# Reading a nanobody interface with acyl carrier protein

We start with a 113-residue nanobody modelled against a bacterial acyl carrier protein. Structures and outcomes here are all computed, with a prediction standing in for any measurement of binding.

The target: MNSREKIRHFVVDNFLFGEDSSLKWDTSFLDDGIVDSTGILELVAFLESEFGVRIADDELVPDNLDSINKVARFIDRKLGGEPLQLSPSLMIA

The starting nanobody: QVQLQESGGGLVQAGGSLRLSCAASGNYKSGDPVGWYRQAPGKEREFVAAIFSKGFTIYADSVKGRFTISRDNAKNTVYLQMNSLKPEDTAVYYCASRGRTYWGQGTQVTVSS

A model of the two together, with the target as the first chain:
Amino acid sequence: MNSREKIRHFVVDNFLFGEDSSLKWDTSFLDDGIVDSTGILELVAFLESEFGVRIADDELVPDNLDSINKVARFIDRKLGGEPLQLSPSLMIA
Amino acid sequence: QVQLQESGGGLVQAGGSLRLSCAASGNYKSGDPVGWYRQAPGKEREFVAAIFSKGFTIYADSVKGRFTISRDNAKNTVYLQMNSLKPEDTAVYYCASRGRTYWGQGTQVTVSS
């Protein structure tokens, strides 16, 4: 499975009751309340474990985490070794 | 530990209505997502509907337009209003916590033709 597929599977199983019909690649996790602030911590733990990355507190921003596509691009940047573009934003929730 | 208790099941004629309740207690945070599933004899458990903290809802295609999920956060209770019931809706209905970690014991719904 590629990064997007792994992330989608985790989100569907842990946040959407196994139901994937409403989840598009760009669906906002925050706007629909699919992932709350506690859920973000669970998502981060999954990402660190599954992809072998470390995610700093200042990286917990919607630009990185608010959809499957955003999370996948964020993870791909960390795995590819490109510098992360820091965009200071308000914390989720 | 989260405890979930379903109620409101029973026998109803086709075309009729029932409202199920899922009362949550224990380490349940008010507003946490809750999902409904059902299992007919000899079949796998299937998803029915879910409600999320900001009121977002999802439904299985087979129940869209007939079933409505709602909640009363003051009572930590989620409801499933089932209208236009069909014999194929006959099943044990379960509610589940986020992650499908905790389940209720189920309530029987029987729809006679």

Numbering runs sequentially along each chain, not by an antibody scheme. The nanobody sits over a target loop containing L16, F17 and E19. Its P33, Y37, F47, A50, F52 and R100 gather around target F17, and Y37 also hydrogen-bonds to that residue's backbone. From CDR3, R98 and R100 form salt bridges with target E42 and D13, respectively. In CDR2, K54 hydrogen-bonds to the backbone of target L30.

This is our baseline. Each trial mutates the baseline, and only a variant that beats it takes its place.

## Trial 1: K29S/P33F/G35W

We begin in CDR1, where K29 hydrogen-bonds to target T38, P33 rests against target F17, and G35 grazes the same ring.

The variant scores far below the baseline, with no reliable pose. Two large aromatics may crowd the space F17 needs, but we cannot separate that from the change at K29.

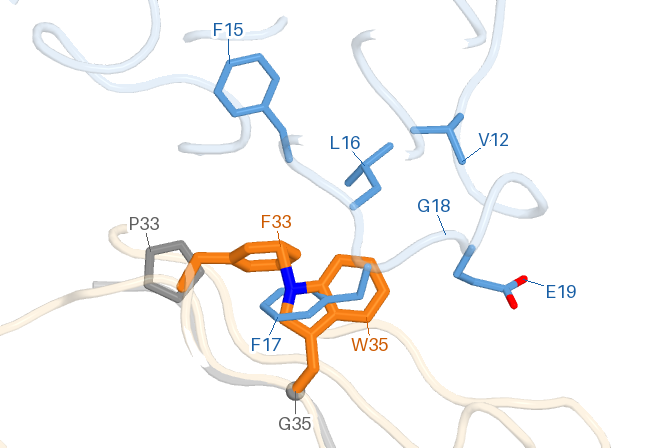
P33F and G35W, laid onto the earlier design's pose near target F15 through E19, with old side chains gray, new ones orange and target residues blue. In every panel, a dashed line is a polar contact in that particular model; the text goes by what most predictions agree on, which may be fewer bonds.

## Trial 2: I58V

In CDR2, I58 lies against target E19. Valine keeps the branching and is one carbon shorter.

Predicted affinity falls sharply, and the model cannot place the nanobody with confidence. The contacts do not explain so large a response to so small a change.

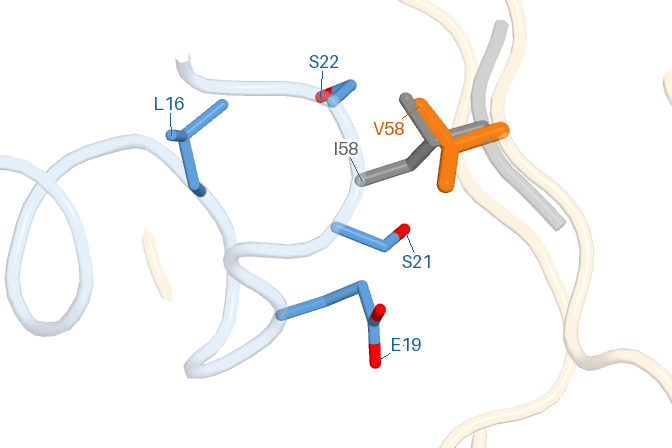
I58V with target L16, E19, S21 and S22.

## Trial 3: S53A/S97D

Next come two peripheral serines: S53 in CDR2 brushes target G33, and S97 in CDR3 brushes target F17.

Predicted affinity rises, and this becomes the baseline. Both new residues still make only glancing contact, but their surroundings shift. R98 and R100 gain hydrogen bonds to the backbones of target N14 and D13, respectively, while G99 loses its backbone bond to N14. The benefit may come from a reseated CDR3, though neither mutation can claim it alone.

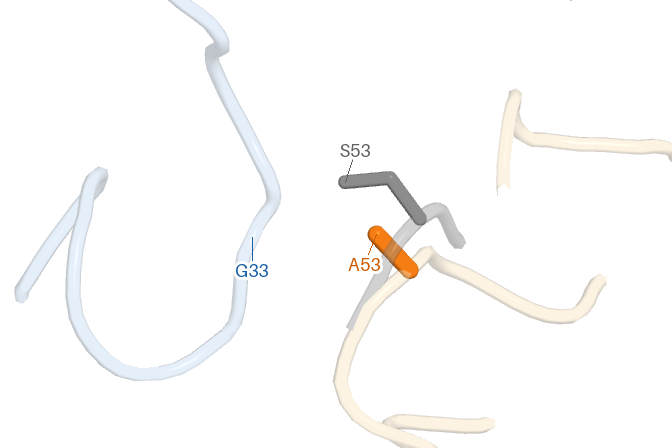
S53A beside target G33.

## Trial 4: P33V

Now we change only P33, the CDR1 proline against target F17.

This scores far below the baseline and yields no dependable pose. Valine is hydrophobic and similar in size, so I infer that proline offers something more, perhaps its ring shape or its restraint on the backbone.

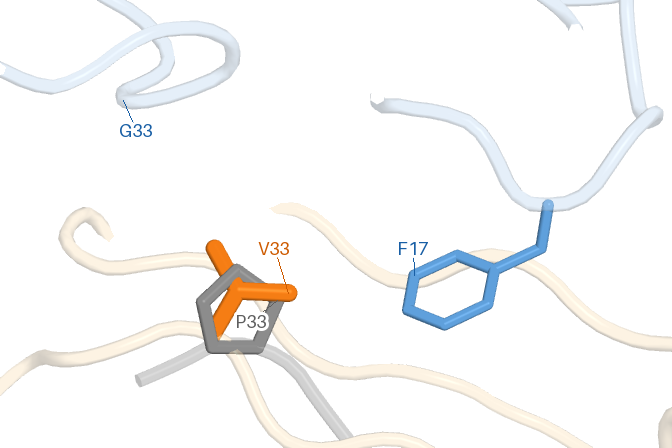
P33V with target F17 and G33.

## Trial 5: P33R/G35N/R98K

P33 and G35 flank target F17. R98 pairs with target E42, leans on F15 and hydrogen-bonds to the backbone of N14.

Predicted affinity is much lower, and the placement is uncertain. Lysine retains the charge, but lacks arginine's broad hydrogen-bonding head. Still, losing the proline could be enough by itself.

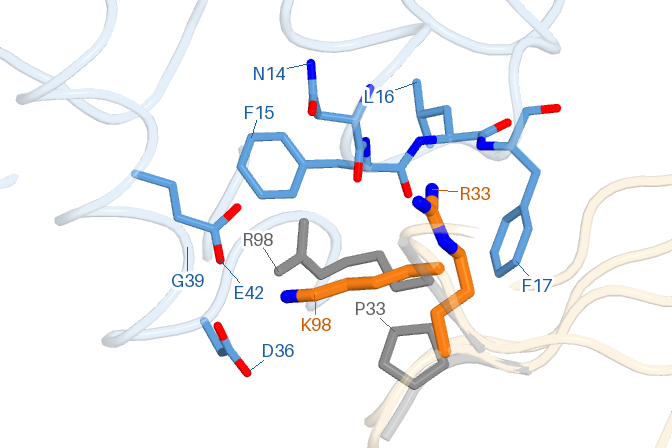
R98K and P33R, laid onto the earlier design's pose, with target N14 through F17, D36 and E42.

## Trial 6: R98N/G99N

Here asparagine replaces both R98, with its links to target N14, F15 and E42, and G99, which now has no steady contact.

The pair scores below the baseline. N98 settles against target F17 and N99 just reaches target N14, but arginine's contacts are gone. A short, neutral side chain cannot make the salt bridge, which plausibly contributes to the loss.

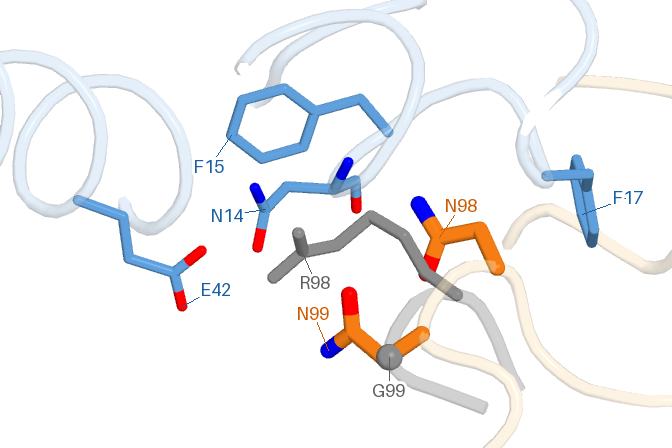
R98N and G99N with target N14, F15, F17 and E42.

## Trial 7: D32E/V34I/A96W

The nanobody's D32 sits near a like charge, target D36. Its V34 and A96 each skim target F17.

Predicted affinity drops steeply, leaving no trustworthy pose. Glutamate preserves the negative charge, and tryptophan may be too large beside F17, but no single cause is isolated.

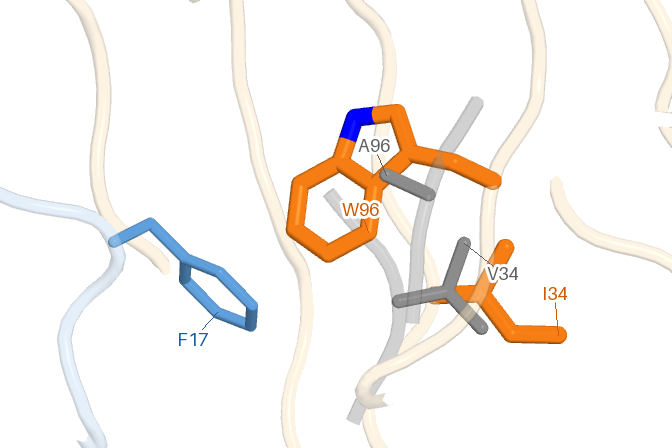
A96W and V34I around target F17.

## Trial 8: F52W/R98M

F52 in CDR2 covers target L16, F17 and I34, while R98 holds the salt bridge to target E42.

The result scores far below the baseline, without a convincing pose. Methionine removes the charge and tryptophan enlarges a ring that is already in close contact. Either could be responsible.

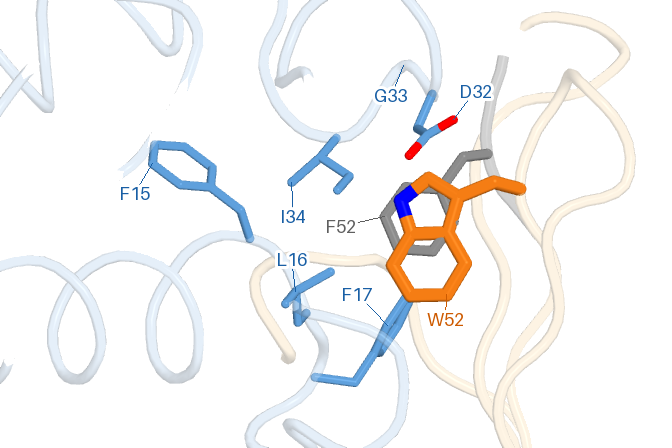
F52W among target F15, L16, F17 and D32 through I34.

## Trial 9: P33F/A50V/I58V

P33 and A50 both press on target F17, and I58 on target E19.

Predicted affinity is far lower, and no clear pose emerges. P33 and I58 have each been sensitive to a single mutation, so we learn little about A50V itself.

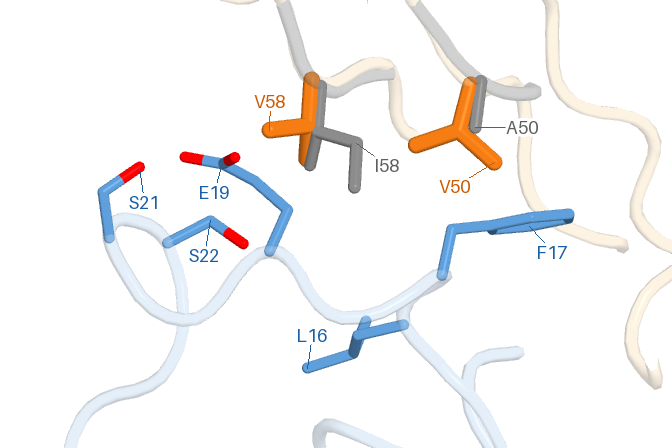
I58V and A50V, laid onto the earlier design's pose, with target L16, F17, E19, S21 and S22.

## Trial 10: G99N

This time the CDR3 glycine, which has no stable target contact, changes on its own.

Predicted affinity falls. N99 makes only a faint contact with target N14. In this setting, that may not repay the loss of glycine's backbone freedom.

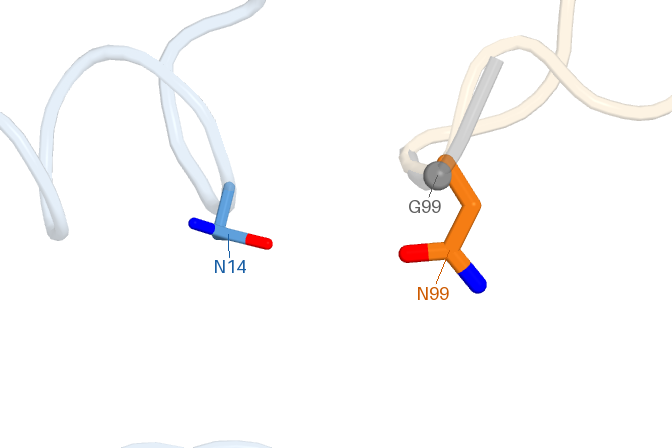
G99N beside target N14.

## Trial 11: F52M

What about a flexible side chain in place of the F52 ring, which lies across target L16, F17 and I34?

It scores below the baseline. M52 keeps L16 and F17 but loses I34, as does the nearby nanobody residue F56. The like-charge approach between nanobody D32 and target D36 also disappears, without an overall gain. The flat ring probably fills this hydrophobic patch better.

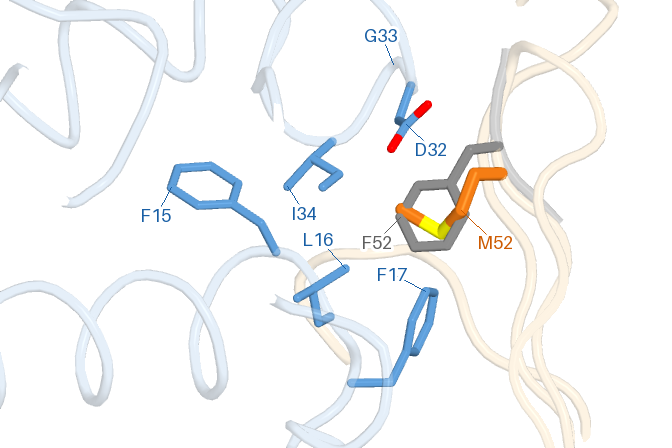
F52M with target F15, L16, F17 and D32 through I34.

## Trial 12: F56Y/Y59I

Staying in CDR2, F56 rests on target D32 and I34, and Y59 scarcely meets target E19.

Predicted affinity is about the same, so the baseline stays. Y56 retains the ring's contacts and adds a hydrogen bond to target S22, while I59 has no steady contact. The new bond may simply replace one to water, or the two mutations may offset each other.

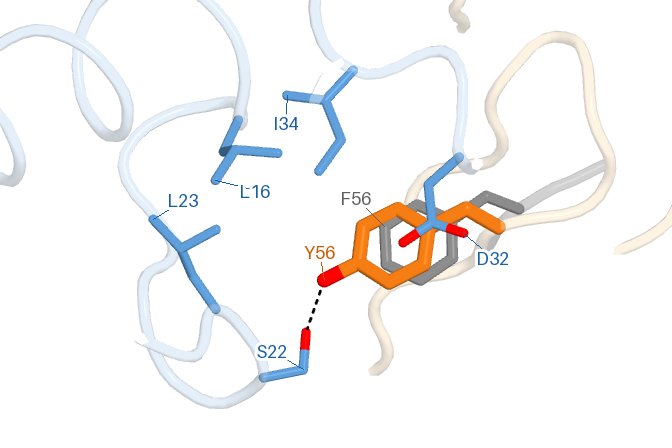
F56Y with target L16, S22, L23, D32 and I34.

## Trial 13: R98N

We return to R98 and its contacts with target N14, F15 and E42, this time leaving G99 alone.

Predicted affinity falls a long way, and the pose becomes unreliable. This isolates the arginine as important, probably for its reach and charge. Why the loss was milder alongside G99N is unclear.

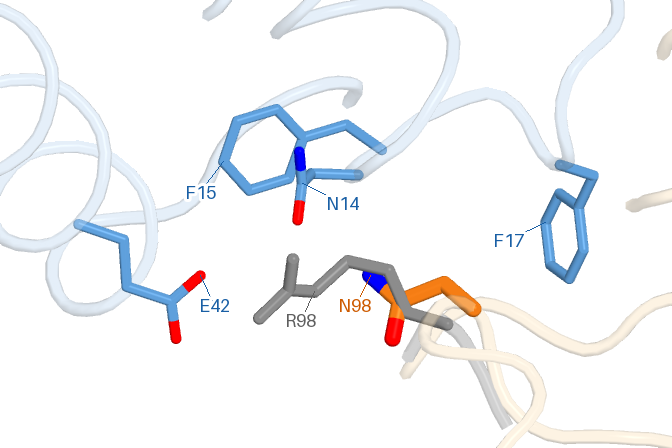
R98N with target N14, F15, F17 and E42.

## Trial 14: V34L/F56K/G99N

These mutations span all three CDRs. V34 grazes target F17, F56 lies on target D32 and I34, and G99 has no steady partner.

The combination scores above the baseline and is carried forward. K56 gives up I34 but forms a salt bridge with target D32, a natural match for lysine. N99 now sits against target N14, and R98 gains both packing and a backbone-to-backbone hydrogen bond with F17. L34 still only grazes F17.

The salt bridge is an appealing explanation, but it is not tested alone. And since G99N by itself lowered predicted affinity, it either depends on its companions or is outweighed by them.

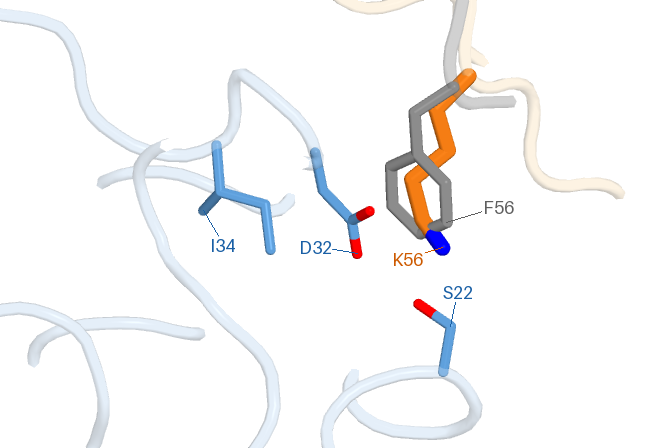
F56K with target S22, D32 and I34.

## Trial 15: A96V

At the base of CDR3, A96 is at the very edge of contact with target F17.

Predicted affinity is higher, and we adopt this as the baseline. V96 now packs against the ring, although R100 loses its hydrogen bond to the backbone of target D13. Valine seems to fill a small gap, one that the tryptophan in trial 7 may have overfilled.

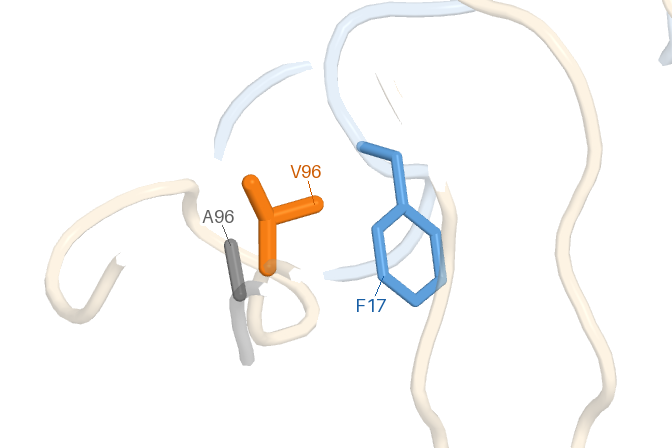
A96V beside target F17.

## Trial 16: A53F/V96P

A53 lightly touches target G33, and V96 sits against target F17.

This variant scores below the baseline. F53 spreads over target G33, I34, V35 and D36 and makes a backbone hydrogen bond to G33, while R98 adds packing on target N14. P96, however, hardly reaches F17. Losing that contact, or putting proline into a strand, may cost more than the added surface returns.

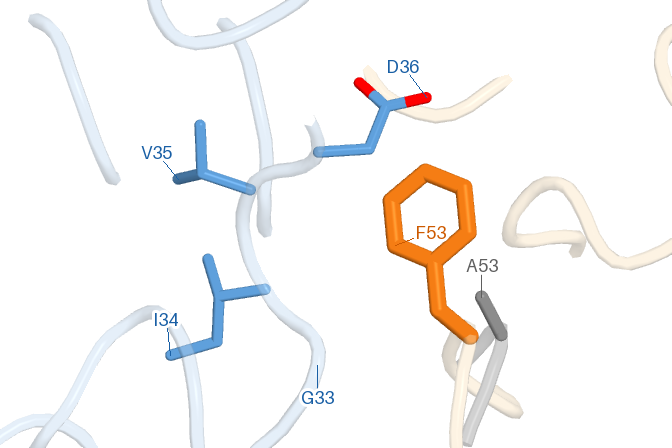
A53F along target G33, I34, V35 and D36.

## Trial 17: L34P/I58M

L34 in CDR1 skims target F17, and I58 in CDR2 contacts target E19.

Predicted affinity is lower. M58 reaches target L16 as well as E19, and P34 remains marginal. Elsewhere, P33 loses F17 and R100 picks up target G18. R98 trades its salt bridge with target E42 for one with D36 and loses its bond to the N14 backbone. A second consecutive proline may distort CDR1, though methionine could also shift the fit.

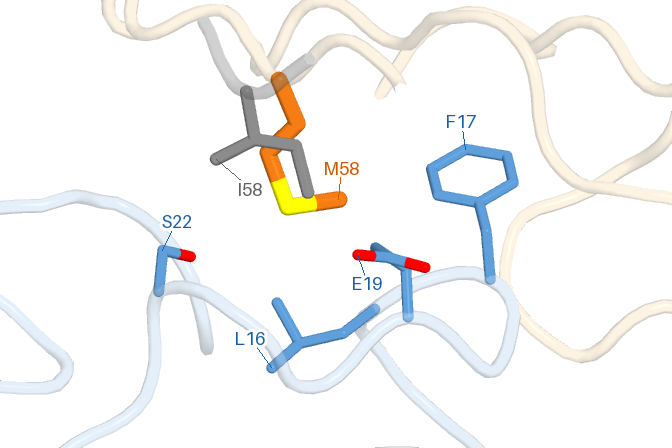
I58M with target L16, F17, E19 and S22.

## Trial 18: I58T

Here I58, still against target E19, becomes a smaller, polar threonine.

Predicted affinity is essentially unchanged, and we keep the baseline. T58 leaves E19 and just brushes target S22. So that packing appears dispensable here, and size alone cannot explain the valine result, which came from an earlier baseline.

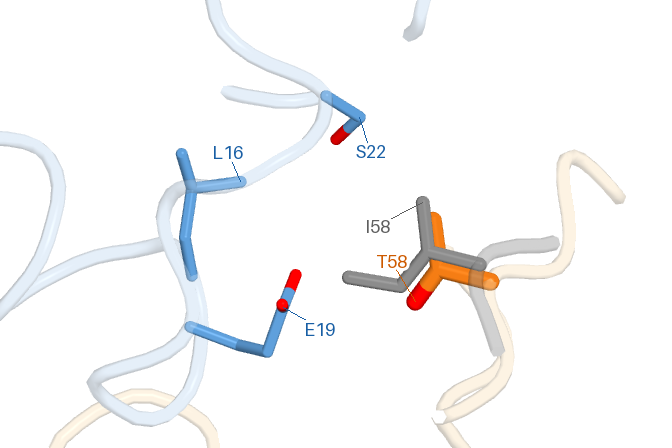
I58T with target L16, E19 and S22.

## The resulting design

The best design comes from trial 15 and carries V34L/S53A/F56K/A96V/S97D/G99N. Its predicted affinity is far higher than the starting design's, and its interface is modelled with confidence.

Its sequence: QVQLQESGGGLVQAGGSLRLSCAASGNYKSGDPLGWYRQAPGKEREFVAAIFAKGKTIYADSVKGRFTISRDNAKNTVYLQMNSLKPEDTAVYYCVDRNRTYWGQGTQVTVSS

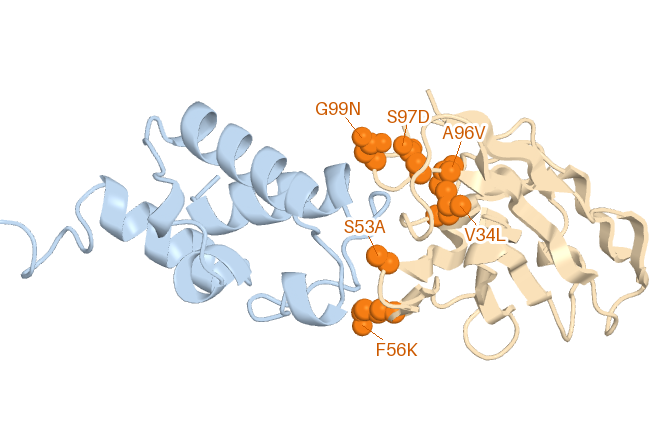
The whole final complex, with the target pale blue, the nanobody pale orange and side chains that differ from the start as orange spheres.

## What this target wants

The predictions favor a close-fitting hydrophobic cradle for target F17. On the nanobody, that means proline at 33, phenylalanine at 52 and a modest branched side chain, valine, at 96. F47 and A50 complete the cradle, and Y37 bonds to the target backbone, though none of these three is tested alone.

Around it, the predictions favor long, positive side chains facing the target's acids. Nanobody R98, which reaches target E42, has the strongest support. R100 pairs with target D13, and K56 with target D32, although that lysine arrives as part of a combination. The benefit of asparagine at nanobody position 99, if any, depends on context, and position 58 accepts threonine in the final design.

They argue against replacing the nanobody's P33, F52 or R98, and, less directly, against crowding target F17 with large aromatics or adding prolines beside it. Extra contact at the rim does not reliably raise predicted affinity when the fit around F17 loosens.